# Fitting an antibody to the acidic helices of Luminal-binding protein 5

This site on Luminal-binding protein 5 is a helical surface crowded with glutamate and aspartate, with a few hydrophobic side chains between them. Carboxylates are costly to pull out of water, so an antibody covering this surface has to repay that cost with hydrogen bonds, salt bridges or close packing.

Target sequence: MVKEAEEFAEEDKKVKDRIDARNQLETYVYNMKNTINDKDKLADKIESEEKENIDAALKEALEWLDDNQSAEKEDFDEKLKELEAVCNPIISKVYQRSGGAPGGGGEDSGGDDDDDSHDEL

Starting antibody Fv: VH: EVQLVESGGGLVQPGGSLRLSCAASGFTFSSYNMTWVRQAPGKGLEWVSVIETSGNTNYADSVKGRFTISRHNSKNTLFLQMNSLRAEDTAVYYCARHSRVQGMKVWGQGTTVTVSS VL: DIQMTQSPSSLSASVGDRVTITCRASQSIGRFLNWYQQKPGKAPKLLIFAASSLATGAPSRFSGSGSGTDFTLTISSLQPEDFATYYCQQSYYKYPWTFGQGTKLEIK

Backbone model:
Amino acid sequence: MVKEAEEFAEEDKKVKDRIDARNQLETYVYNMKNTINDKDKLADKIESEEKENIDAALKEALEWLDDNQSAEKEDFDEKLKELEAVCNPIISKVYQRSGGAPGGGGEDSGGDDDDDSHDEL
Amino acid sequence: EVQLVESGGGLVQPGGSLRLSCAASGFTFSSYNMTWVRQAPGKGLEWVSVIETSGNTNYADSVKGRFTISRHNSKNTLFLQMNSLRAEDTAVYYCARHSRVQGMKVWGQGTTVTVSS
Amino acid sequence: DIQMTQSPSSLSASVGDRVTITCRASQSIGRFLNWYQQKPGKAPKLLIFAASSLATGAPSRFSGSGSGTDFTLTISSLQPEDFATYYCQQSYYKYPWTFGQGTKLEIK
């Protein structure tokens, strides 16, 4: 009985962690789309090649999400790390070029706090 | 443990055909792009083909029209059908798990294809 | 197609040396540049991805830098197990993906 209850709780946590990882990836994608397409944010400051690179990465991630609804937490986490490795350096460069504070001055209200907690290496 | 194992290599005459297989284990195969890379004896690495999770495929110009990449997700298996083989196709063929940002993080041990009269 | 040119093609060095290998892309690839190590008879092994990120299990003496067209792999203090062939590879959004011709690092 206790062993069976512990197995159910572990399975419930795995399901929650998977859903949270998927939601985190989706949130990042849509927040980034909003940031680069909003004139009050970076739409008028991003260069065409920079925007093309971000757009390509976001499009690929959305297509991947549509095709991989049964992926595991680790797969969603890996995809998010890939997006961050492409998008974050570009966004930082745009903010620096625009005289703003990178990461703080132009970020939308989305949950991008994790970017501040990671090393830029 | 994450693992890729190639098979199906061998000796074949020019103009012949061969089908390579790659068995995957230890990860959600259907969630990753898969790729073939080859290396001719004493030469560098050459990207051959990719199949994305969407089913989209792409090929190096040197193999277009002759090679077909495919996958069977429920059997965790990647394939390369090689037709109209030429001497210059002689190489070790590696399968790899592909990511645009991380490149090829997981590689098989390779299988040898020799195209010779 | 994006051509990747490595320099030098071969290099002799001693244990403890600082080694630098360069890679140039024929057009901008952003940060989509990976480095691999290959020992004779073995599959390649990923060392660096996204130009500067250290792959899991790669020694910290390896580092990568660059973006756009010019990239560098550095080994800060060469170890005996580092004698191998090194390849750069672009994974830009347009296919085909391409490798540099390789740099063979030999014992001096």

All structures and binding effects here are inferred by computation, and none is observed experimentally. Antibody residues are labelled heavy or light and numbered sequentially along each chain.

## Design 1

The light chain takes A to G at position 50 and Y to F at position 93. The alanine rests against target A85, the tyrosine against target A56. This design ranks lower than the start and is dropped. It has no reliable pose, so either the missing methyl or the missing hydroxyl could be responsible.

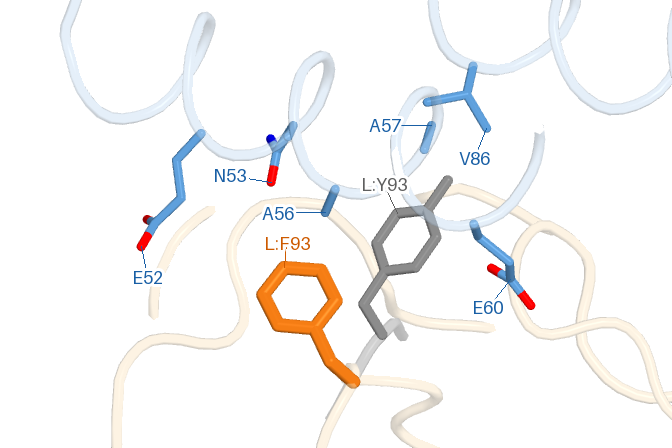
Light Y to F at position 93, with the old side chain gray, the new one orange, and target residues including N53 and A56 blue. These views use one predicted model apiece and draw its polar contacts as dashes; some don't hold up in repeat predictions, and the text doesn't count them.

## Design 2

Heavy S to R at position 99 accompanies light A to I at position 50. The serine hydrogen-bonds to target E82, and the alanine meets target A85. The pair is predicted to destabilize the complex severely. No dependable pose emerges. Arginine suits an acidic surface in charge, but either larger side chain may lack room.

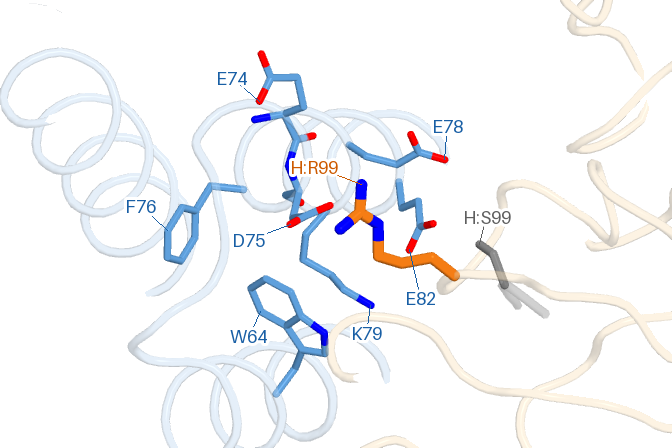
Heavy S to R at position 99, overlaid on the earlier pose near target E78, K79 and E82.

## Design 3

The heavy chain takes S to A at position 31 and S to N at position 54. Heavy S31 makes a backbone hydrogen bond to target W64 and also bonds to target N68, while heavy S54 grazes target D67. The design ranks higher and becomes the best design so far. Alanine keeps the backbone bond but loses the one to N68, and asparagine still only grazes D67. These contacts do not explain the gain.

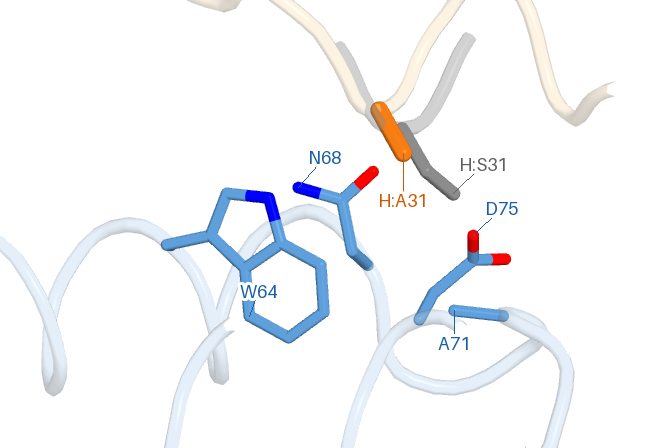
Heavy S to A at position 31, beside target W64 and N68.

## Design 4

Next come heavy E to R at position 52 and heavy H to T at position 98, where neither original residue steadily touches the target. The result is a better predicted binder, and both mutations carry forward. Neither new residue makes steady contact. Swapping an acid for a base may ease long-range repulsion, though the threonine could also matter by shaping CDR-H3.

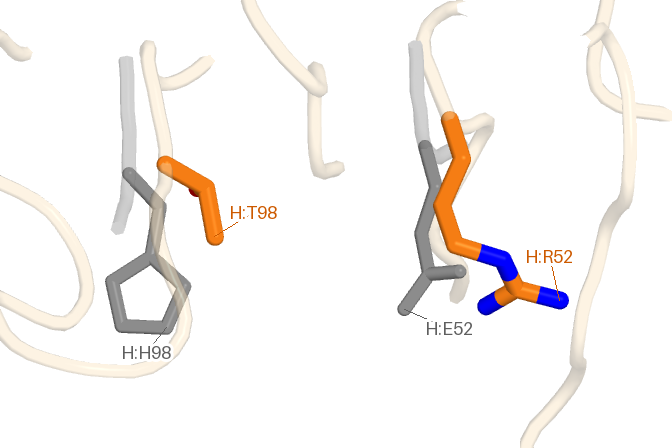
Heavy E to R at position 52 and H to T at position 98.

## Design 5

Heavy S to Y at position 99 and V to Q at position 101 join light Y to F at position 93. The serine bonds to target E82, and the valine lies against target E82 and V86. The light tyrosine contacts target A56 and bonds to the backbone of target N53. The design ranks far lower and cannot be placed with confidence. Lost hydrogen bonds, added bulk and a polar amide beside V86 are all plausible causes.

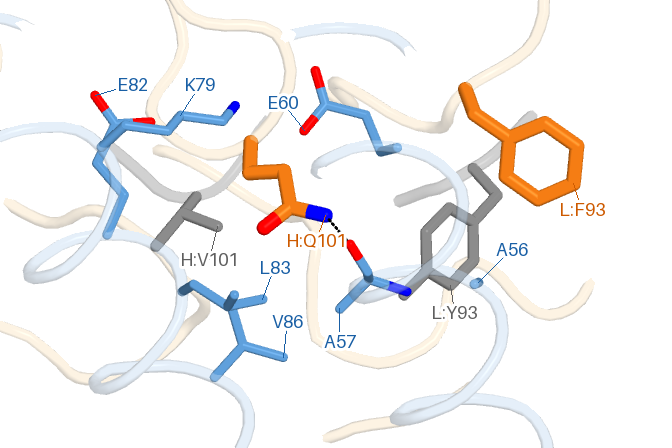
Heavy V to Q at position 101 and light Y to F at position 93, with target A56, E82 and V86.

## Design 6

Heavy R to G at position 97 is paired with light A to Y at position 50. The arginine forms a salt bridge with target E78, and the alanine sits against target A85. This is a much poorer predicted binder, with an uncertain pose. Glycine cannot supply the bridge, and tyrosine may crowd the helix.

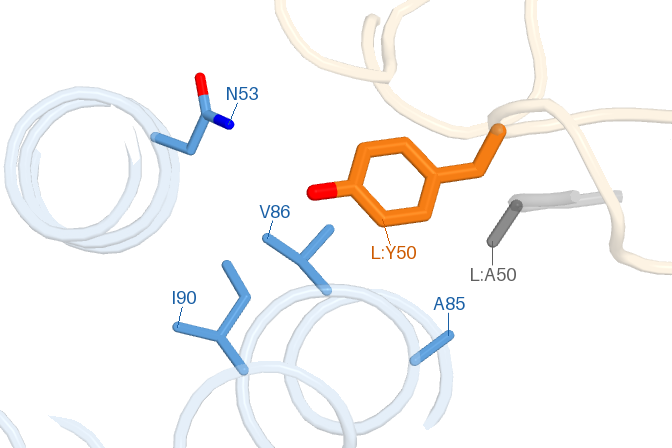
Light A to Y at position 50, near target A85 and V86.

## Design 7

Heavy A to S at position 31 and N to S at position 54 restore the starting serines. The alanine has the backbone bond to target W64, and the asparagine brushes target D67. The reversal ranks far lower and yields no trustworthy pose. That supports the pair from design 3, without showing which mutation matters.

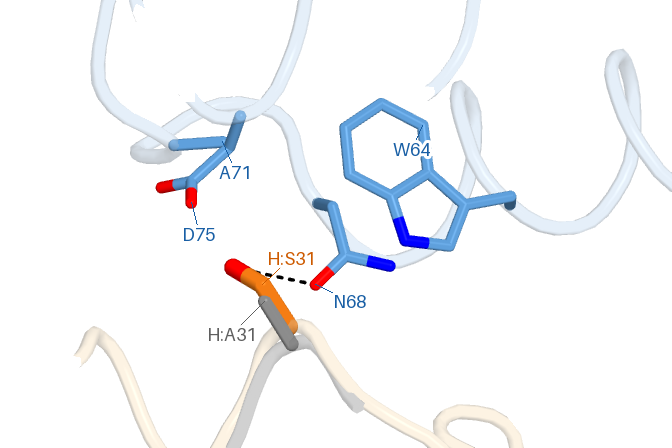
Heavy A to S at position 31, with target W64, N68 and D75.

## Design 8

The heavy chain takes Y to I at position 32 and S to W at position 99. The tyrosine lies against target D75 and hydrogen-bonds to it, while the serine bonds to target E82. Together the mutations are predicted to destabilize the complex greatly, and the pose is unresolved. Arginine, tyrosine and tryptophan at heavy 99 all accompany large losses, suggesting limited space, although none is tested alone.

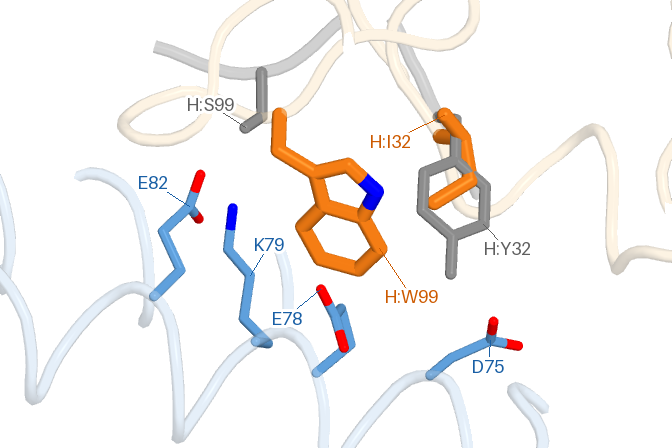
Heavy S to W at position 99 and Y to I at position 32, near target D75 and E82.

## Design 9

Heavy Y to N at position 32 and Q to M at position 102 come with light P to I at position 96. The tyrosine engages target D75, the glutamine hydrogen-bonds to target E78 and E82, and the proline has no steady contact. This design ranks far higher and is now the best design so far.

Methionine lies against target E78 and E82, asparagine only skims target D75 and E78, and isoleucine has no steady partner. Elsewhere, salt bridges appear from heavy R52 to target E63 and from heavy K105 to target E82, and heavy T53 bonds to target N68. Heavy R100 loses its bridge to target E60, and light Y93 loses its contacts. The gain may come from the whole interface resettling, so no single mutation earns the credit.

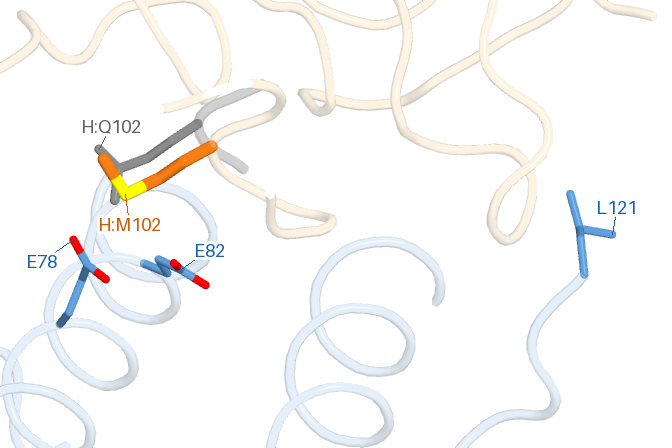
Heavy Q to M at position 102, beside target E78 and E82.

## Design 10

The light chain takes I to V at position 29 and Y to G at position 93. The isoleucine brushes target N53, and the tyrosine now lacks steady contact. The pair is predicted to stabilize the complex and is kept. Local contacts are unchanged, while heavy K105 comes near the like-charged target K79. Neither accounts for the improvement.

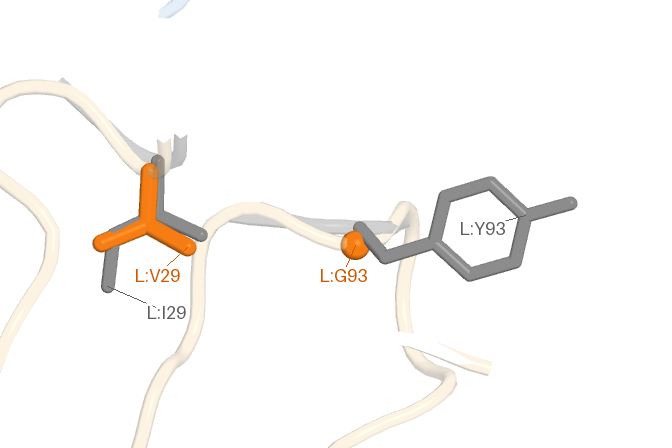
Light I to V at position 29 and Y to G at position 93.

## Design 11

Heavy A to L at position 31 accompanies light R to S at position 31. The alanine bonds to target W64 and touches target D75. The arginine makes a backbone hydrogen bond to target N53 and lies across target P89 and I90. The design is a far poorer predicted binder, without a reliable pose. Leucine may be too large for its site, or serine too short to cover the hydrophobic pair.

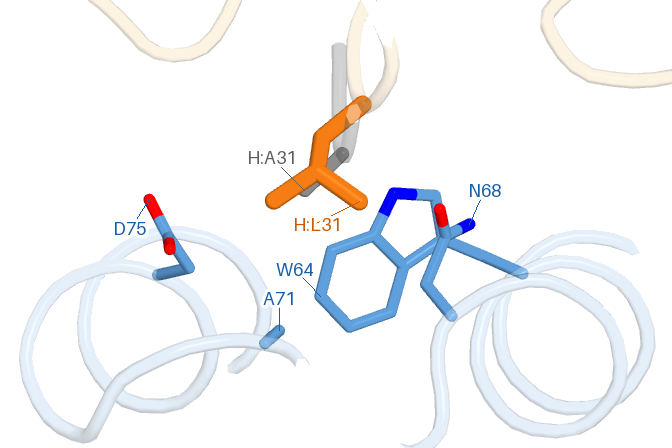
Heavy A to L at position 31, near target W64, A71 and D75.

## Design 12

The light chain takes S to G at position 28, G to Y at position 30 and R to Q at position 31. The serine bonds to target E49, the glycine skims target E49 and N53, and the arginine engages target N53, P89 and I90. The combination ranks much lower. Of these contacts only the one to P89 survives. Heavy K105 also loses its bridge to target E82, and light A50 leaves target A85, suggesting that CDR-L1 helps seat both chains.

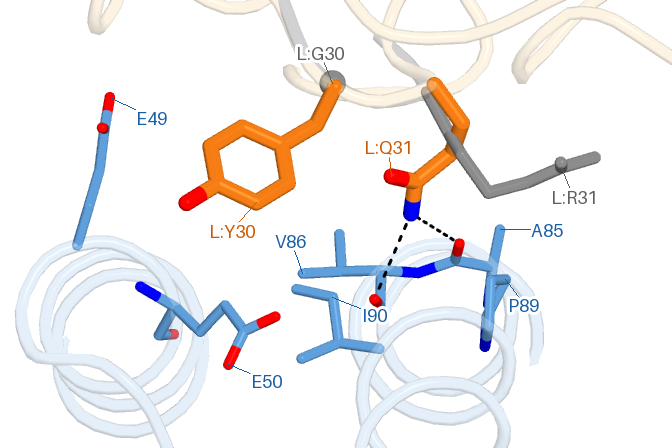
Light R to Q at position 31 and G to Y at position 30, with the old binder overlaid on the new pose near target E49, P89 and I90.

## Design 13

The heavy mutations are S to L at position 30, N to R at position 54 and R to L at position 97. The serine grazes target N68, the asparagine grazes target D67, and the arginine bridges to target E78. This is a poorer predicted binder. Heavy R54 gains a salt bridge to D67 and touches target E63, while heavy L30 stays marginal. Losing the heavy R97 bridge and the bond from heavy T53 to N68 may outweigh that gain.

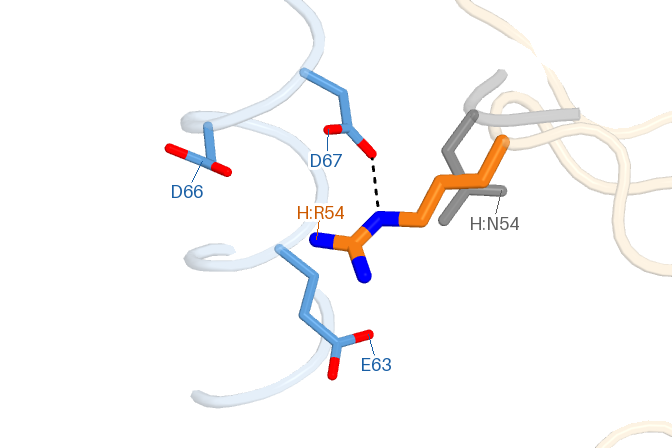
Heavy N to R at position 54, with target E63, D66 and D67.

## Design 14

Heavy T to P at position 53 is combined with heavy V to S at position 101. The threonine bonds to target N68, and the valine contacts target E82 and V86. These mutations are predicted to destabilize the complex strongly. Proline only brushes N68, serine keeps E82 but not V86, and light R31 loses its bond to target N53. The missing hydrogen bonds and hydrophobic contact could each contribute.

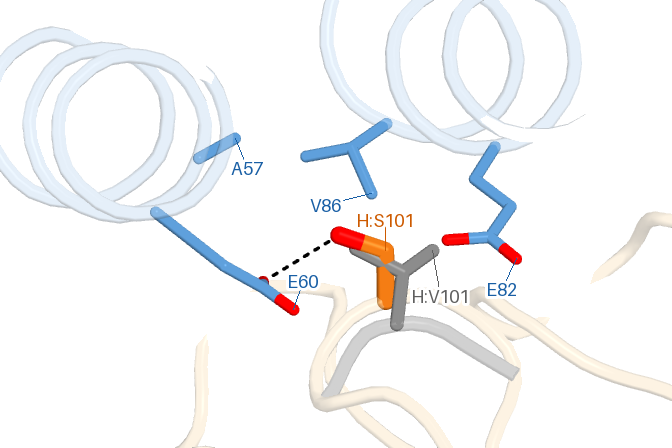
Heavy V to S at position 101, near target E82 and V86.

## Design 15

Heavy N to D at position 54 comes with light Y to F at position 92. The old residues make glancing contact with target D67 and E52, respectively. The ranking is essentially unchanged, and neither mutation is kept. Aspartate makes a backbone hydrogen bond to D67, and phenylalanine settles against E52. These contacts may be worth little, or the added negative charge may offset them.

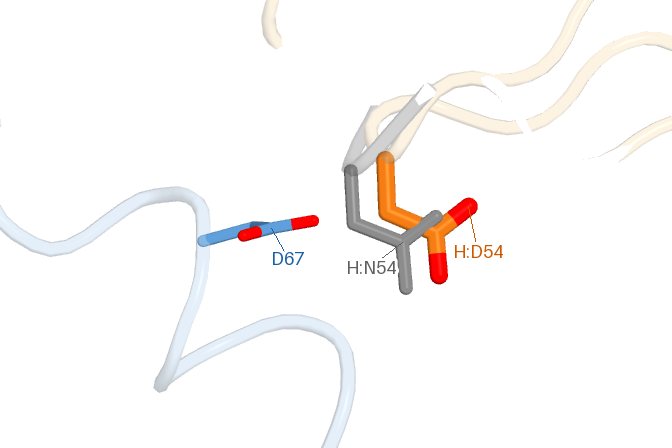
Heavy N to D at position 54, beside target D67.

## Design 16

The heavy chain takes T to L at position 53 and V to G at position 101, replacing the partners of target N68 and of target E82 and V86. The design ranks far lower, with no dependable pose. As in design 14, a hydroxyl and a branched hydrophobic group disappear together, so at least one probably matters.

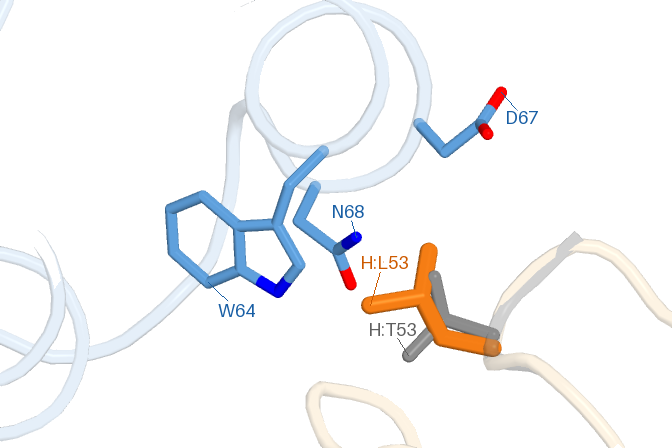
Heavy T to L at position 53, overlaid on the earlier pose near target W64, D67 and N68.

## Design 17

Heavy R to Y at position 97 joins light A to Y at position 50. The arginine bridges to target E78, and the alanine touches target A85. The result is a much poorer predicted binder. Heavy Y97 scarcely reaches E78. Light Y50 covers target A85 and V86, but light R31 loses target N53, P89 and I90. The ring may push the light chain out of register, compounding the lost bridge.

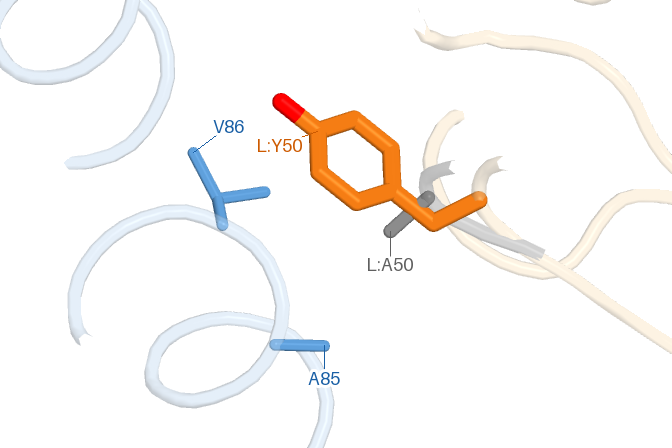
Light A to Y at position 50, with target A85 and V86.

## What the predictions favor

Design 10 is the best overall and a far better predicted binder than the start. It carries the mutations of designs 3, 4, 9 and 10, and its interface is confidently modelled.

Final antibody Fv: VH: EVQLVESGGGLVQPGGSLRLSCAASGFTFSANNMTWVRQAPGKGLEWVSVIRTNGNTNYADSVKGRFTISRHNSKNTLFLQMNSLRAEDTAVYYCARTSRVMGMKVWGQGTTVTVSS VL: DIQMTQSPSSLSASVGDRVTITCRASQSVGRFLNWYQQKPGKAPKLLIFAASSLATGAPSRFSGSGSGTDFTLTISSLQPEDFATYYCQQSYGKYIWTFGQGTKLEIK

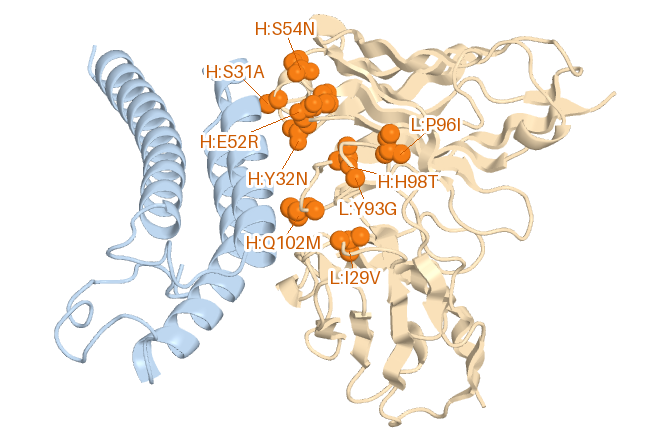
The final complex, with the target pale blue, the antibody pale orange and side chains that differ from the start as orange spheres.

The predictions favor well-placed positive charges: heavy R52 at target E63, heavy R97 at target E78, and heavy K105 at target E78 and E82. Small hydroxyl side chains supply hydrogen bonds, with heavy T28, T53 and S99 reaching target D75, N68 and E82, and light S28 reaching target E49.

For packing, they favor hydrophobic heavy V101 and M102 around target E82, aromatic light F32 and F49 by target V86 and A85, and the long light R31 across target P89 and I90. Heavy R100 and light Y95 cover target E60. Alanine suits heavy 31 and light 50, while light 93 needs no ring in the final pose.

The changes to avoid are bulk at heavy 99 or light 50, loss of the heavy R97 charge or the heavy T53 hydroxyl, and shorter or polar replacements for heavy V101 and light R31. Because every design changes several residues, each of these preferences remains an inference.